Scientist: How does a nanobody grip strands where acidic side chains lie beside small nonpolar ones? Carboxylates are costly to bury without polar partners, while valine and proline favor a greasy cover.

The target is a DUF2283 domain-containing protein from Methanosarcinaceae: MVQKVISRKGDTSDYDMENDSFFAYSSKMKYKSSIDINGIILDVAEDNSIMGVEILDVSNRLGVSKFDMKNYKSLEMTVDISENVIEVEITFGILKRNRPIPHVVAATALNSMHLPEGSGSLAVVA

The starting nanobody is: QLQLVESGGGLVQPGGSLRLSCEASGFISSRPNIYWYRQAPGKQRELVAFILALGSTEYADSVKGRFTISRDNAKNTVYLQMNSLRPEDTAIYYCAKYGSIGGEQFIYWGKGTPVTVSS

Backbone model:
Amino acid sequence: MVQKVISRKGDTSDYDMENDSFFAYSSKMKYKSSIDINGIILDVAEDNSIMGVEILDVSNRLGVSKFDMKNYKSLEMTVDISENVIEVEITFGILKRNRPIPHVVAATALNSMHLPEGSGSLAVVA
Amino acid sequence: QLQLVESGGGLVQPGGSLRLSCEASGFISSRPNIYWYRQAPGKQRELVAFILALGSTEYADSVKGRFTISRDNAKNTVYLQMNSLRPEDTAIYYCAKYGSIGGEQFIYWGKGTPVTVSS
Repeated sequence: MVQKVISRKGDTSDYDMENDSFFAYSSKMKYKSSIDINGIILDVAEDNSIMGVEILDVSNRLGVSKFDMKNYKSLEMTVDISENVIEVEITFGILKRNRPIPHVVAATALNSMHLPEGSGSLAVVA
Repeated sequence: QLQLVESGGGLVQPGGSLRLSCEASGFISSRPNIYWYRQAPGKQRELVAFILALGSTEYADSVKGRFTISRDNAKNTVYLQMNSLRPEDTAIYYCAKYGSIGGEQFIYWGKGTPVTVSS
């Protein structure tokens, strides 16, 4: 078993205020498939690493306004994969009162695609 | 058997230092995002500092410049170094990890470690 943390810098992100959805990804990876984890959609690359994310209903999940989401400054996603489970945690930096404060979305699902065990991260600065 | 265990609390004089530890076990992540909170008597639990898997750190304004959060991955432990302690830092300190079960988000809390700053 190989345990390693793969850190990626995302090169694309946006908040769609009309649909209340957020996405971030690394455009340099070759897309293979997606996994929906309770409204957090993970994009899986051909090498089975995580290359992107889309979050539906994101302002409600974070408990912030849509205007707050338009002011996002950063996010860091971690994905931890065991034999049976995929855990995802996303921490947004949203600018309030001159400072980012953490807003966290977490979700867990079965590892039905049998992705390799390990950890990955995707980070974006807006 | 997901566990967060805090230690290192105690009685200290104003201006003194303490280092708190949060040992995490049973989590899938080898580098869990760890959040330190504190709760003084009669007050709401408040965020103190956090460290993310990639090493990003943030601090509440009230502790910035005095507290430093760090991680030792070999020991699965996150530290909160607290310097220049003041009586208003007196609280029970908790480490926390966010999670999800059955589509519901929640927070794993440690048992807490009490810190008292007084003469």

Colleague: The structures and binding outcomes here are computational estimates, and none has been measured. Numbering runs sequentially along each chain, with no antibody scheme.

Scientist: In the binder's CDR2, the backbone of Ala53 hydrogen-bonds to target Glu76. What does Ala53 to Lys do?

Colleague: It is predicted to be severely damaging, and no reliable complex emerges. Lysine might seem a good partner for glutamate, but there may be too little room for it.

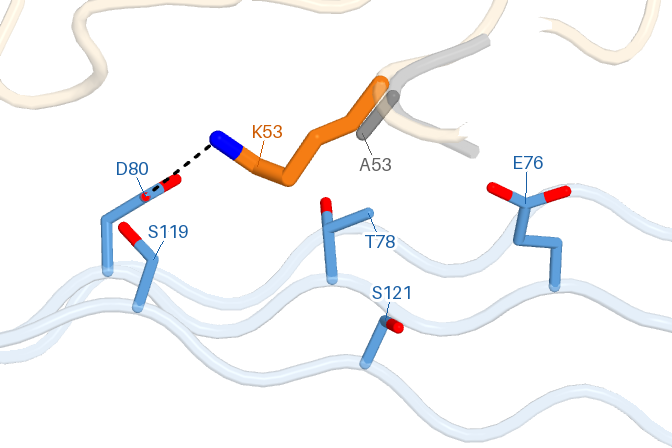
Ala53 to Lys, with the old side chain gray, the new one orange, and target residues including Glu76 and Thr78 blue. Here and below, any dashes link polar atoms that lie close in one sampled model; the text goes by what most predictions agree on, which may be fewer bonds.

Scientist: Its neighbor Leu52 rests against target Glu76 and Thr91. What about Leu52 to Phe?

Colleague: The prediction is strongly damaging, with no dependable binding arrangement. Perhaps the rigid ring cannot fit where leucine does.

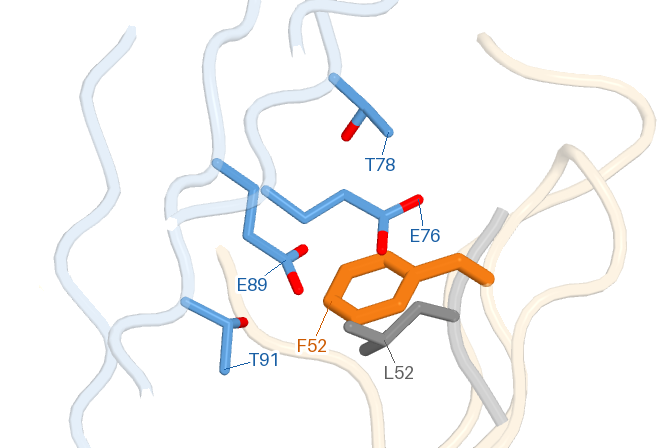
Leu52 to Phe, with target Glu76, Thr78, Glu89 and Thr91.

Scientist: Arg31 in CDR1 only grazes target Val5. How does Arg31 to Trp fare?

Colleague: That is predicted to be damaging. Tryptophan settles against Val5, but binder Ala53 loses its backbone hydrogen bond to target Glu76. The added contact may not repay the loss of arginine's charge or flexibility.

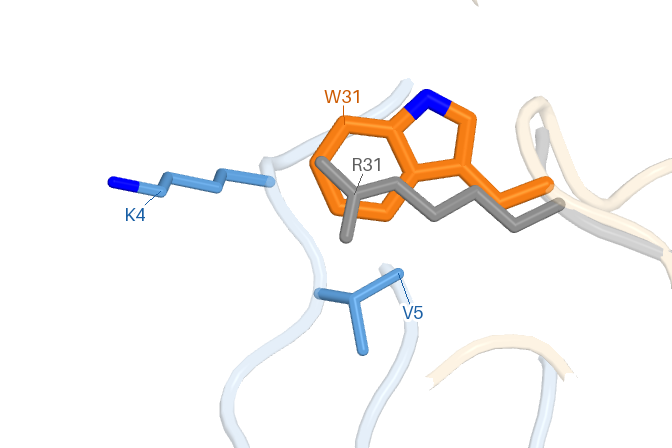
Arg31 to Trp, with target Lys4 and Val5.

Scientist: Ser30, also in CDR1, has no lasting contact with the target. What happens with Ser30 to Lys?

Colleague: This mutation is predicted to be advantageous, and the variant becomes the current lead. Lysine finds no consistent partner either, so contacts don't explain the gain. Longer-range attraction to the acidic site is one possibility.

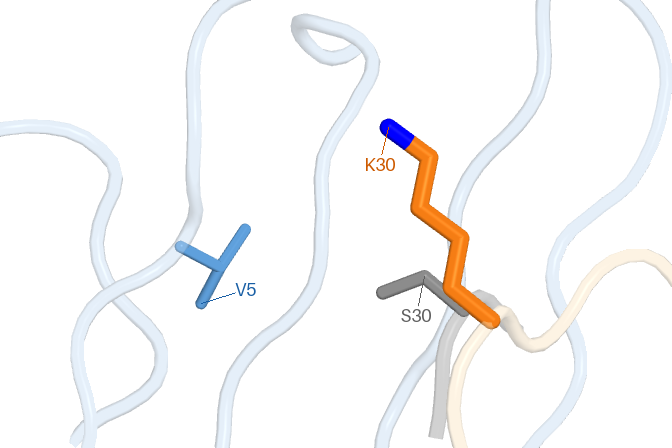
Ser30 to Lys, with target Val5.

Scientist: Keeping Lys30, suppose the CDR2 leucine against target Glu76 and Thr91 becomes its isomer, Leu52 to Ile.

Colleague: The predicted effect is severely damaging, and the binder's placement becomes uncertain. Isoleucine has the same size but branches closer to the backbone, which suggests that shape matters here.

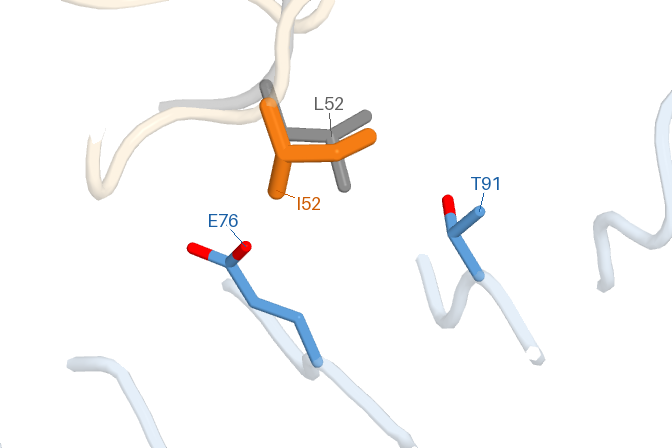
Leu52 to Ile, with target Glu76 and Thr91.

Scientist: Tyr35 in CDR1 hydrogen-bonds to target Glu89 and Thr91 and lies against Pro102 and Val104. What about Tyr35 to Trp?

Colleague: It is predicted to be advantageous, so Trp35 joins Lys30 in the current lead. Both hydrogen bonds go, and the ring covers target Thr91, Pro102 and Val104. Binder framework residue Asp61 gains a salt bridge to target Arg99. Meanwhile binder Leu47 and Phe50 lose contact with target Pro100 and Thr91 respectively, and binder Ala53 loses its backbone bond to target Glu76. The broader nonpolar surface and new salt bridge plausibly outweigh those losses.

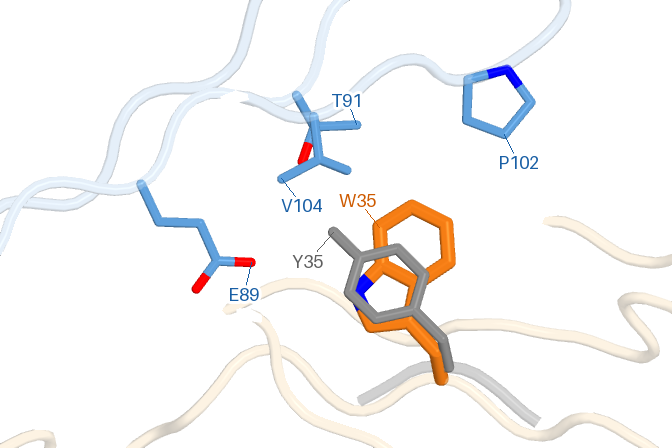
Tyr35 to Trp, with target Glu89, Thr91, Pro102 and Val104.

Scientist: With that ring over target Thr91, Pro102 and Val104, what follows from Trp35 to Ile?

Colleague: A heavily damaging result is predicted, with no trustworthy model of the complex. Isoleucine is nonpolar too, but probably too small to span the patch.

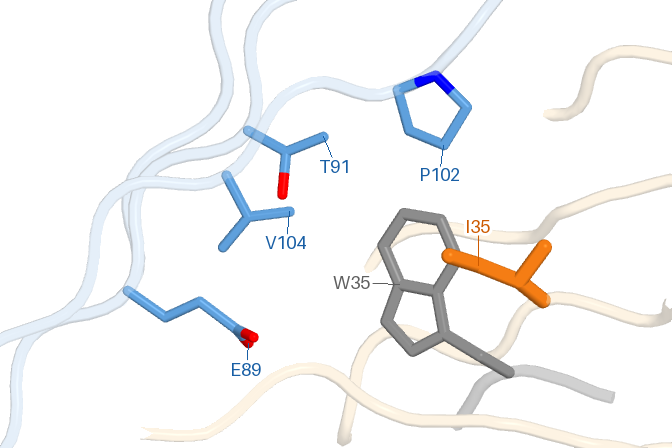
Trp35 to Ile, with target Glu89, Thr91, Pro102 and Val104.

Scientist: Ile28 in CDR1 nestles against target Asp80, Ser82, Val85 and Glu87. How about Ile28 to Pro?

Colleague: That is predicted to be highly damaging. Proline only skims those residues. Its ring likely lacks isoleucine's reach and may also distort the loop.

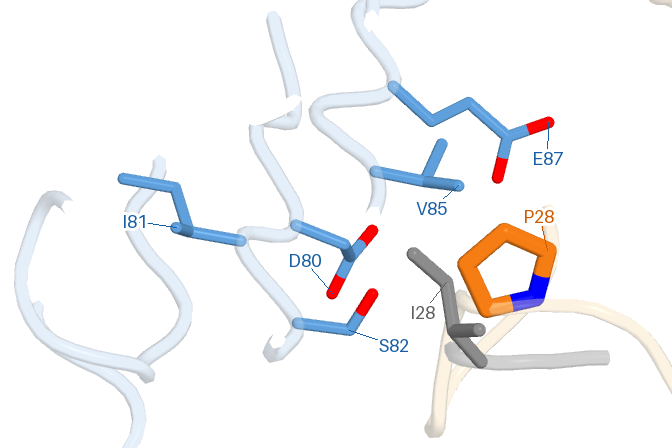
Ile28 to Pro, with target Asp80, Ile81, Ser82, Val85 and Glu87.

Scientist: Glu104 in the binder's CDR3 has no regular partner on the target. What does Glu104 to Gln change?

Colleague: It is predicted to be tolerated, with essentially no difference, and the current lead keeps glutamate. Glutamine makes no stable contact either, so this charge seems to matter little.

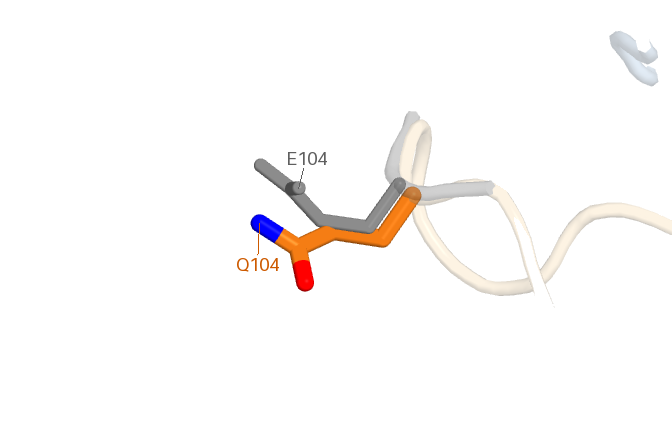
Glu104 to Gln, with no target residue near enough to be drawn.

Scientist: Gly99 in CDR3 just brushes target Ala106. And Gly99 to Phe?

Colleague: The variant is predicted to be severely damaging. Despite its bulk, phenylalanine still hardly meets Ala106, so the contacts offer no explanation. The loop may need glycine's small size or backbone freedom.

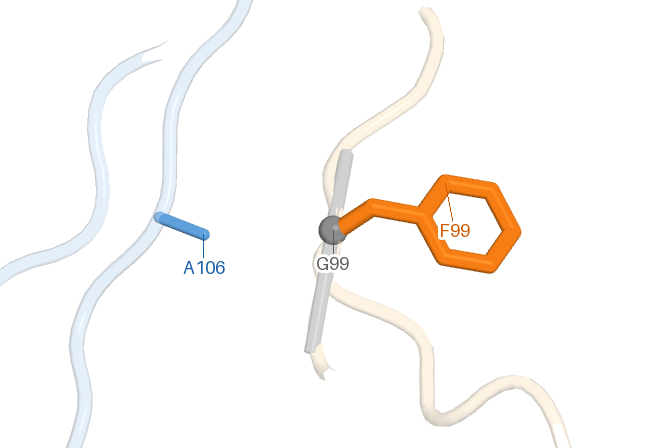
Gly99 to Phe, with target Ala106.

Scientist: Next along the loop, Ser100 sits against target Ala107. What is expected of Ser100 to Arg?

Colleague: A strongly damaging effect is predicted, and no convincing bound arrangement remains. A long, charged side chain may be hard to accommodate so close to the target strand.

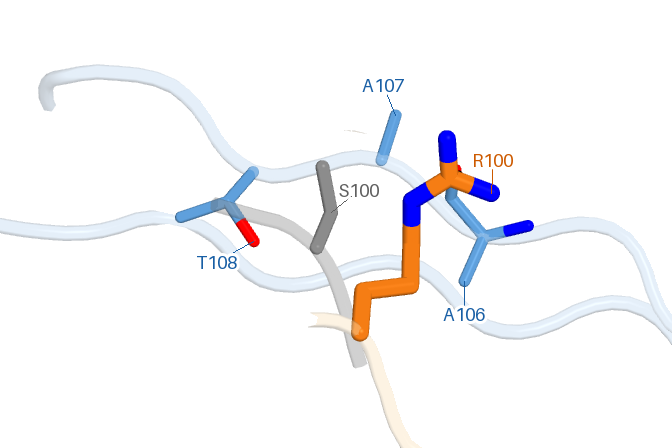
Ser100 to Arg, with target Ala106, Ala107 and Thr108.

Scientist: Tyr98 in CDR3 leans on target Val104. How does Tyr98 to Gly compare with the current lead?

Colleague: It is predicted to be very damaging, and the binder cannot be placed reliably. Removing the ring probably uncovers the valine and loosens CDR3.

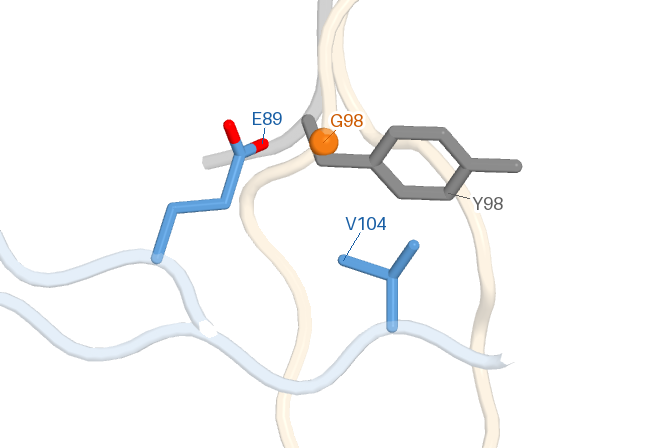
Tyr98 to Gly, with target Glu89 and Val104.

Scientist: Back in CDR1, Arg31 still makes only glancing contact with target Val5. What about Arg31 to Phe?

Colleague: The prediction is damaging. Phenylalanine holds no persistent contact with the target. Both aromatic replacements fall short, suggesting that a flexible, positive side chain suits this edge of the interface.

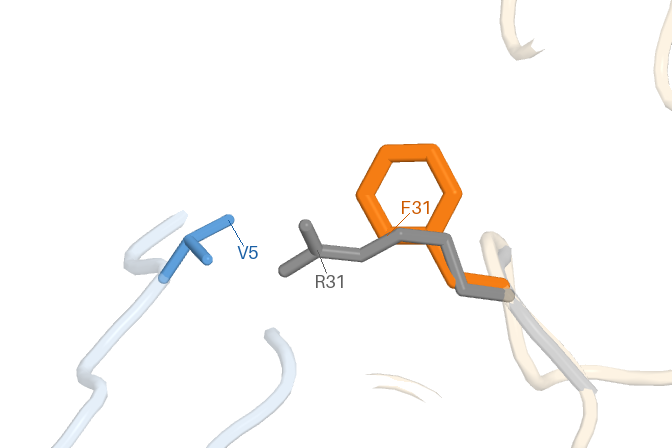
Arg31 to Phe, with target Val5.

Scientist: Trp35 covers target Thr91, Pro102 and Val104, with Glu89 nearby. What does Trp35 to Arg do?

Colleague: That mutation is predicted to be severely damaging and leaves the binding geometry unresolved. Arginine could in principle pair with the glutamate, but this largely nonpolar patch appears to prefer a broad aromatic ring.

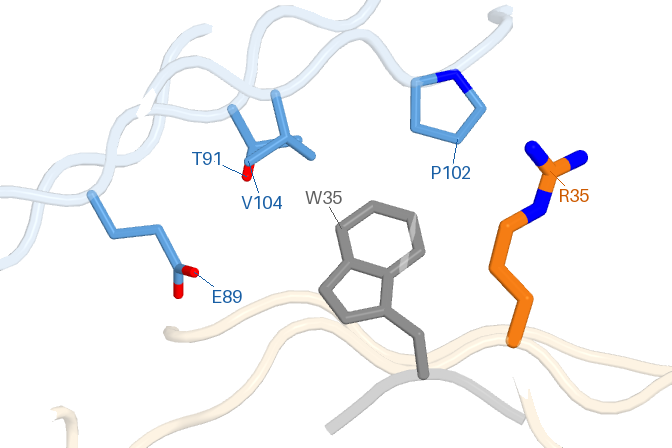
Trp35 to Arg, with target Glu89, Thr91, Pro102 and Val104.

Scientist: Leu52 to Lys puts a positive charge where the CDR2 leucine meets target Glu76 and Thr91. How does it fare?

Colleague: It is predicted to be highly damaging. Lysine lies against Glu76 without a salt bridge and gives up Thr91. Together with the phenylalanine and isoleucine variants, this suggests a space fitted to leucine's shape.

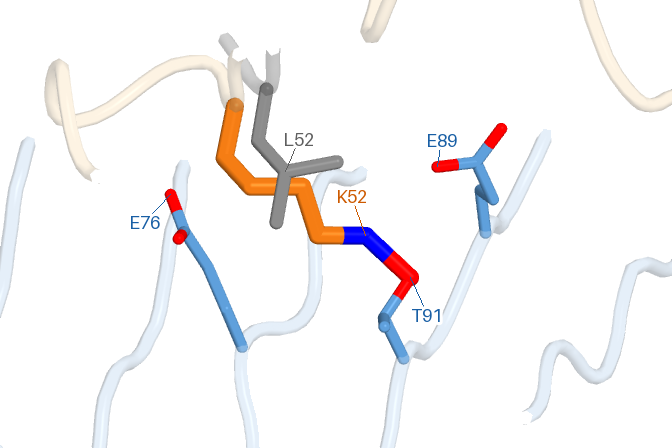
Leu52 to Lys, with target Glu76, Glu89 and Thr91.

Scientist: Gln105 in CDR3 hydrogen-bonds to the backbone of target Val104 and Ala106 and touches target Val105. What about Gln105 to Leu?

Colleague: The change is predicted to be advantageous and enters the current lead. Leucine stays against Val105 but cannot make those hydrogen bonds, and binder Ala53 loses contact with target Thr78. Leucine may suit the valine better, while glutamine's bonds may scarcely repay the cost of shedding water.

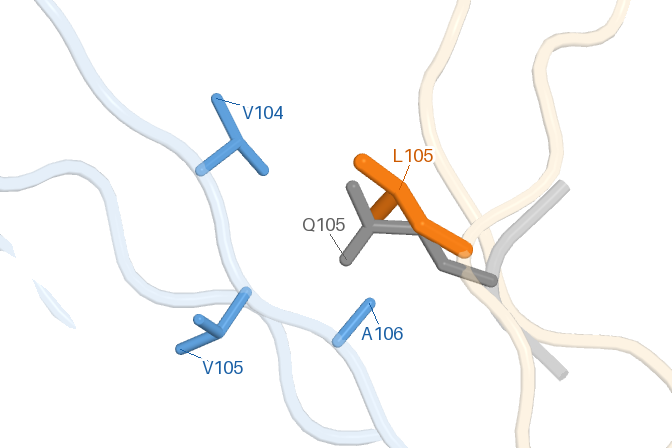
Gln105 to Leu, with target Val104, Val105 and Ala106.

Scientist: Asn33 in CDR1 lies against target Glu89 and hydrogen-bonds to it. What happens with Asn33 to Ala?

Colleague: A severely damaging outcome is predicted. Alanine hardly reaches Glu89, although binder Ala53 regains contact with target Thr78. The likely cost is a partly buried carboxylate deprived of a hydrogen-bond donor.

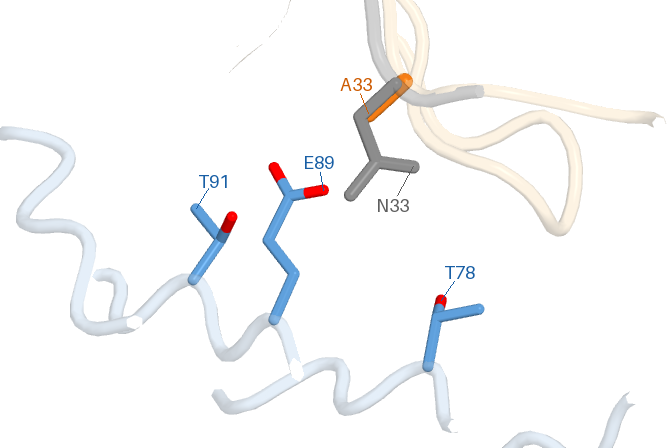
Asn33 to Ala, with target Thr78, Glu89 and Thr91.

Scientist: Which variant ranks highest overall?

Colleague: The one combining Ser30 to Lys, Tyr35 to Trp and Gln105 to Leu. Together they are predicted to be strongly advantageous over the start, and the interface is modelled with confidence.

Its sequence is: QLQLVESGGGLVQPGGSLRLSCEASGFISKRPNIWWYRQAPGKQRELVAFILALGSTEYADSVKGRFTISRDNAKNTVYLQMNSLRPEDTAIYYCAKYGSIGGELFIYWGKGTPVTVSS

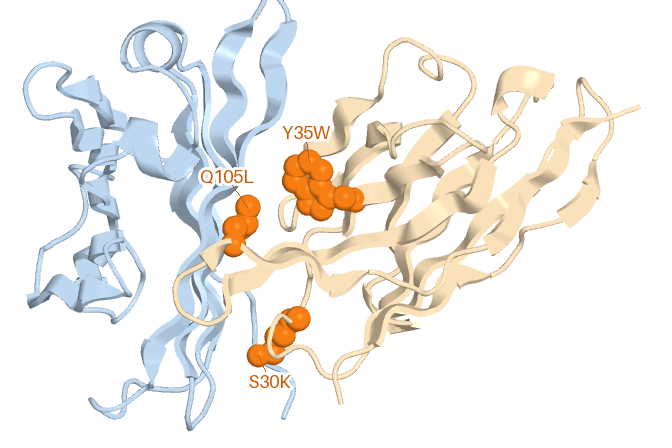
The final complex, with the target pale blue, the binder pale orange, and binder side chains Lys30, Trp35 and Leu105 as orange spheres.

Scientist: So what does this target want from a binder?

Colleague: The predictions favor nonpolar cover for the target strand carrying Pro102, Val104 and Val105, supplied by the binder's broad Trp35 ring, Tyr98 and Leu105. They also favor closely fitting aliphatic side chains, with binder Leu52 against target Glu76 and Thr91, and binder Ile28 beside target Val85.

The target's charges have polar partners in the final model. Its Glu89 takes a hydrogen bond from binder Asn33 and a salt bridge from binder Lys97. Its Glu76 bonds to binder Ser56 and the backbone of Ala53 and Leu54, and its Arg99 pairs with binder Asp61. At the edge, the predictions prefer positive side chains at binder positions 30 and 31, with Lys30 touching target Gln3 in this model.

They argue against bulky replacements for binder Ala53, Gly99 and Ser100, proline at 28, reshaping Leu52, giving up the aromatic ring at 35, and stripping Asn33 or Tyr98. Placing a positive charge near a glutamate is not enough for a predicted gain, probably because the side chain must also fit.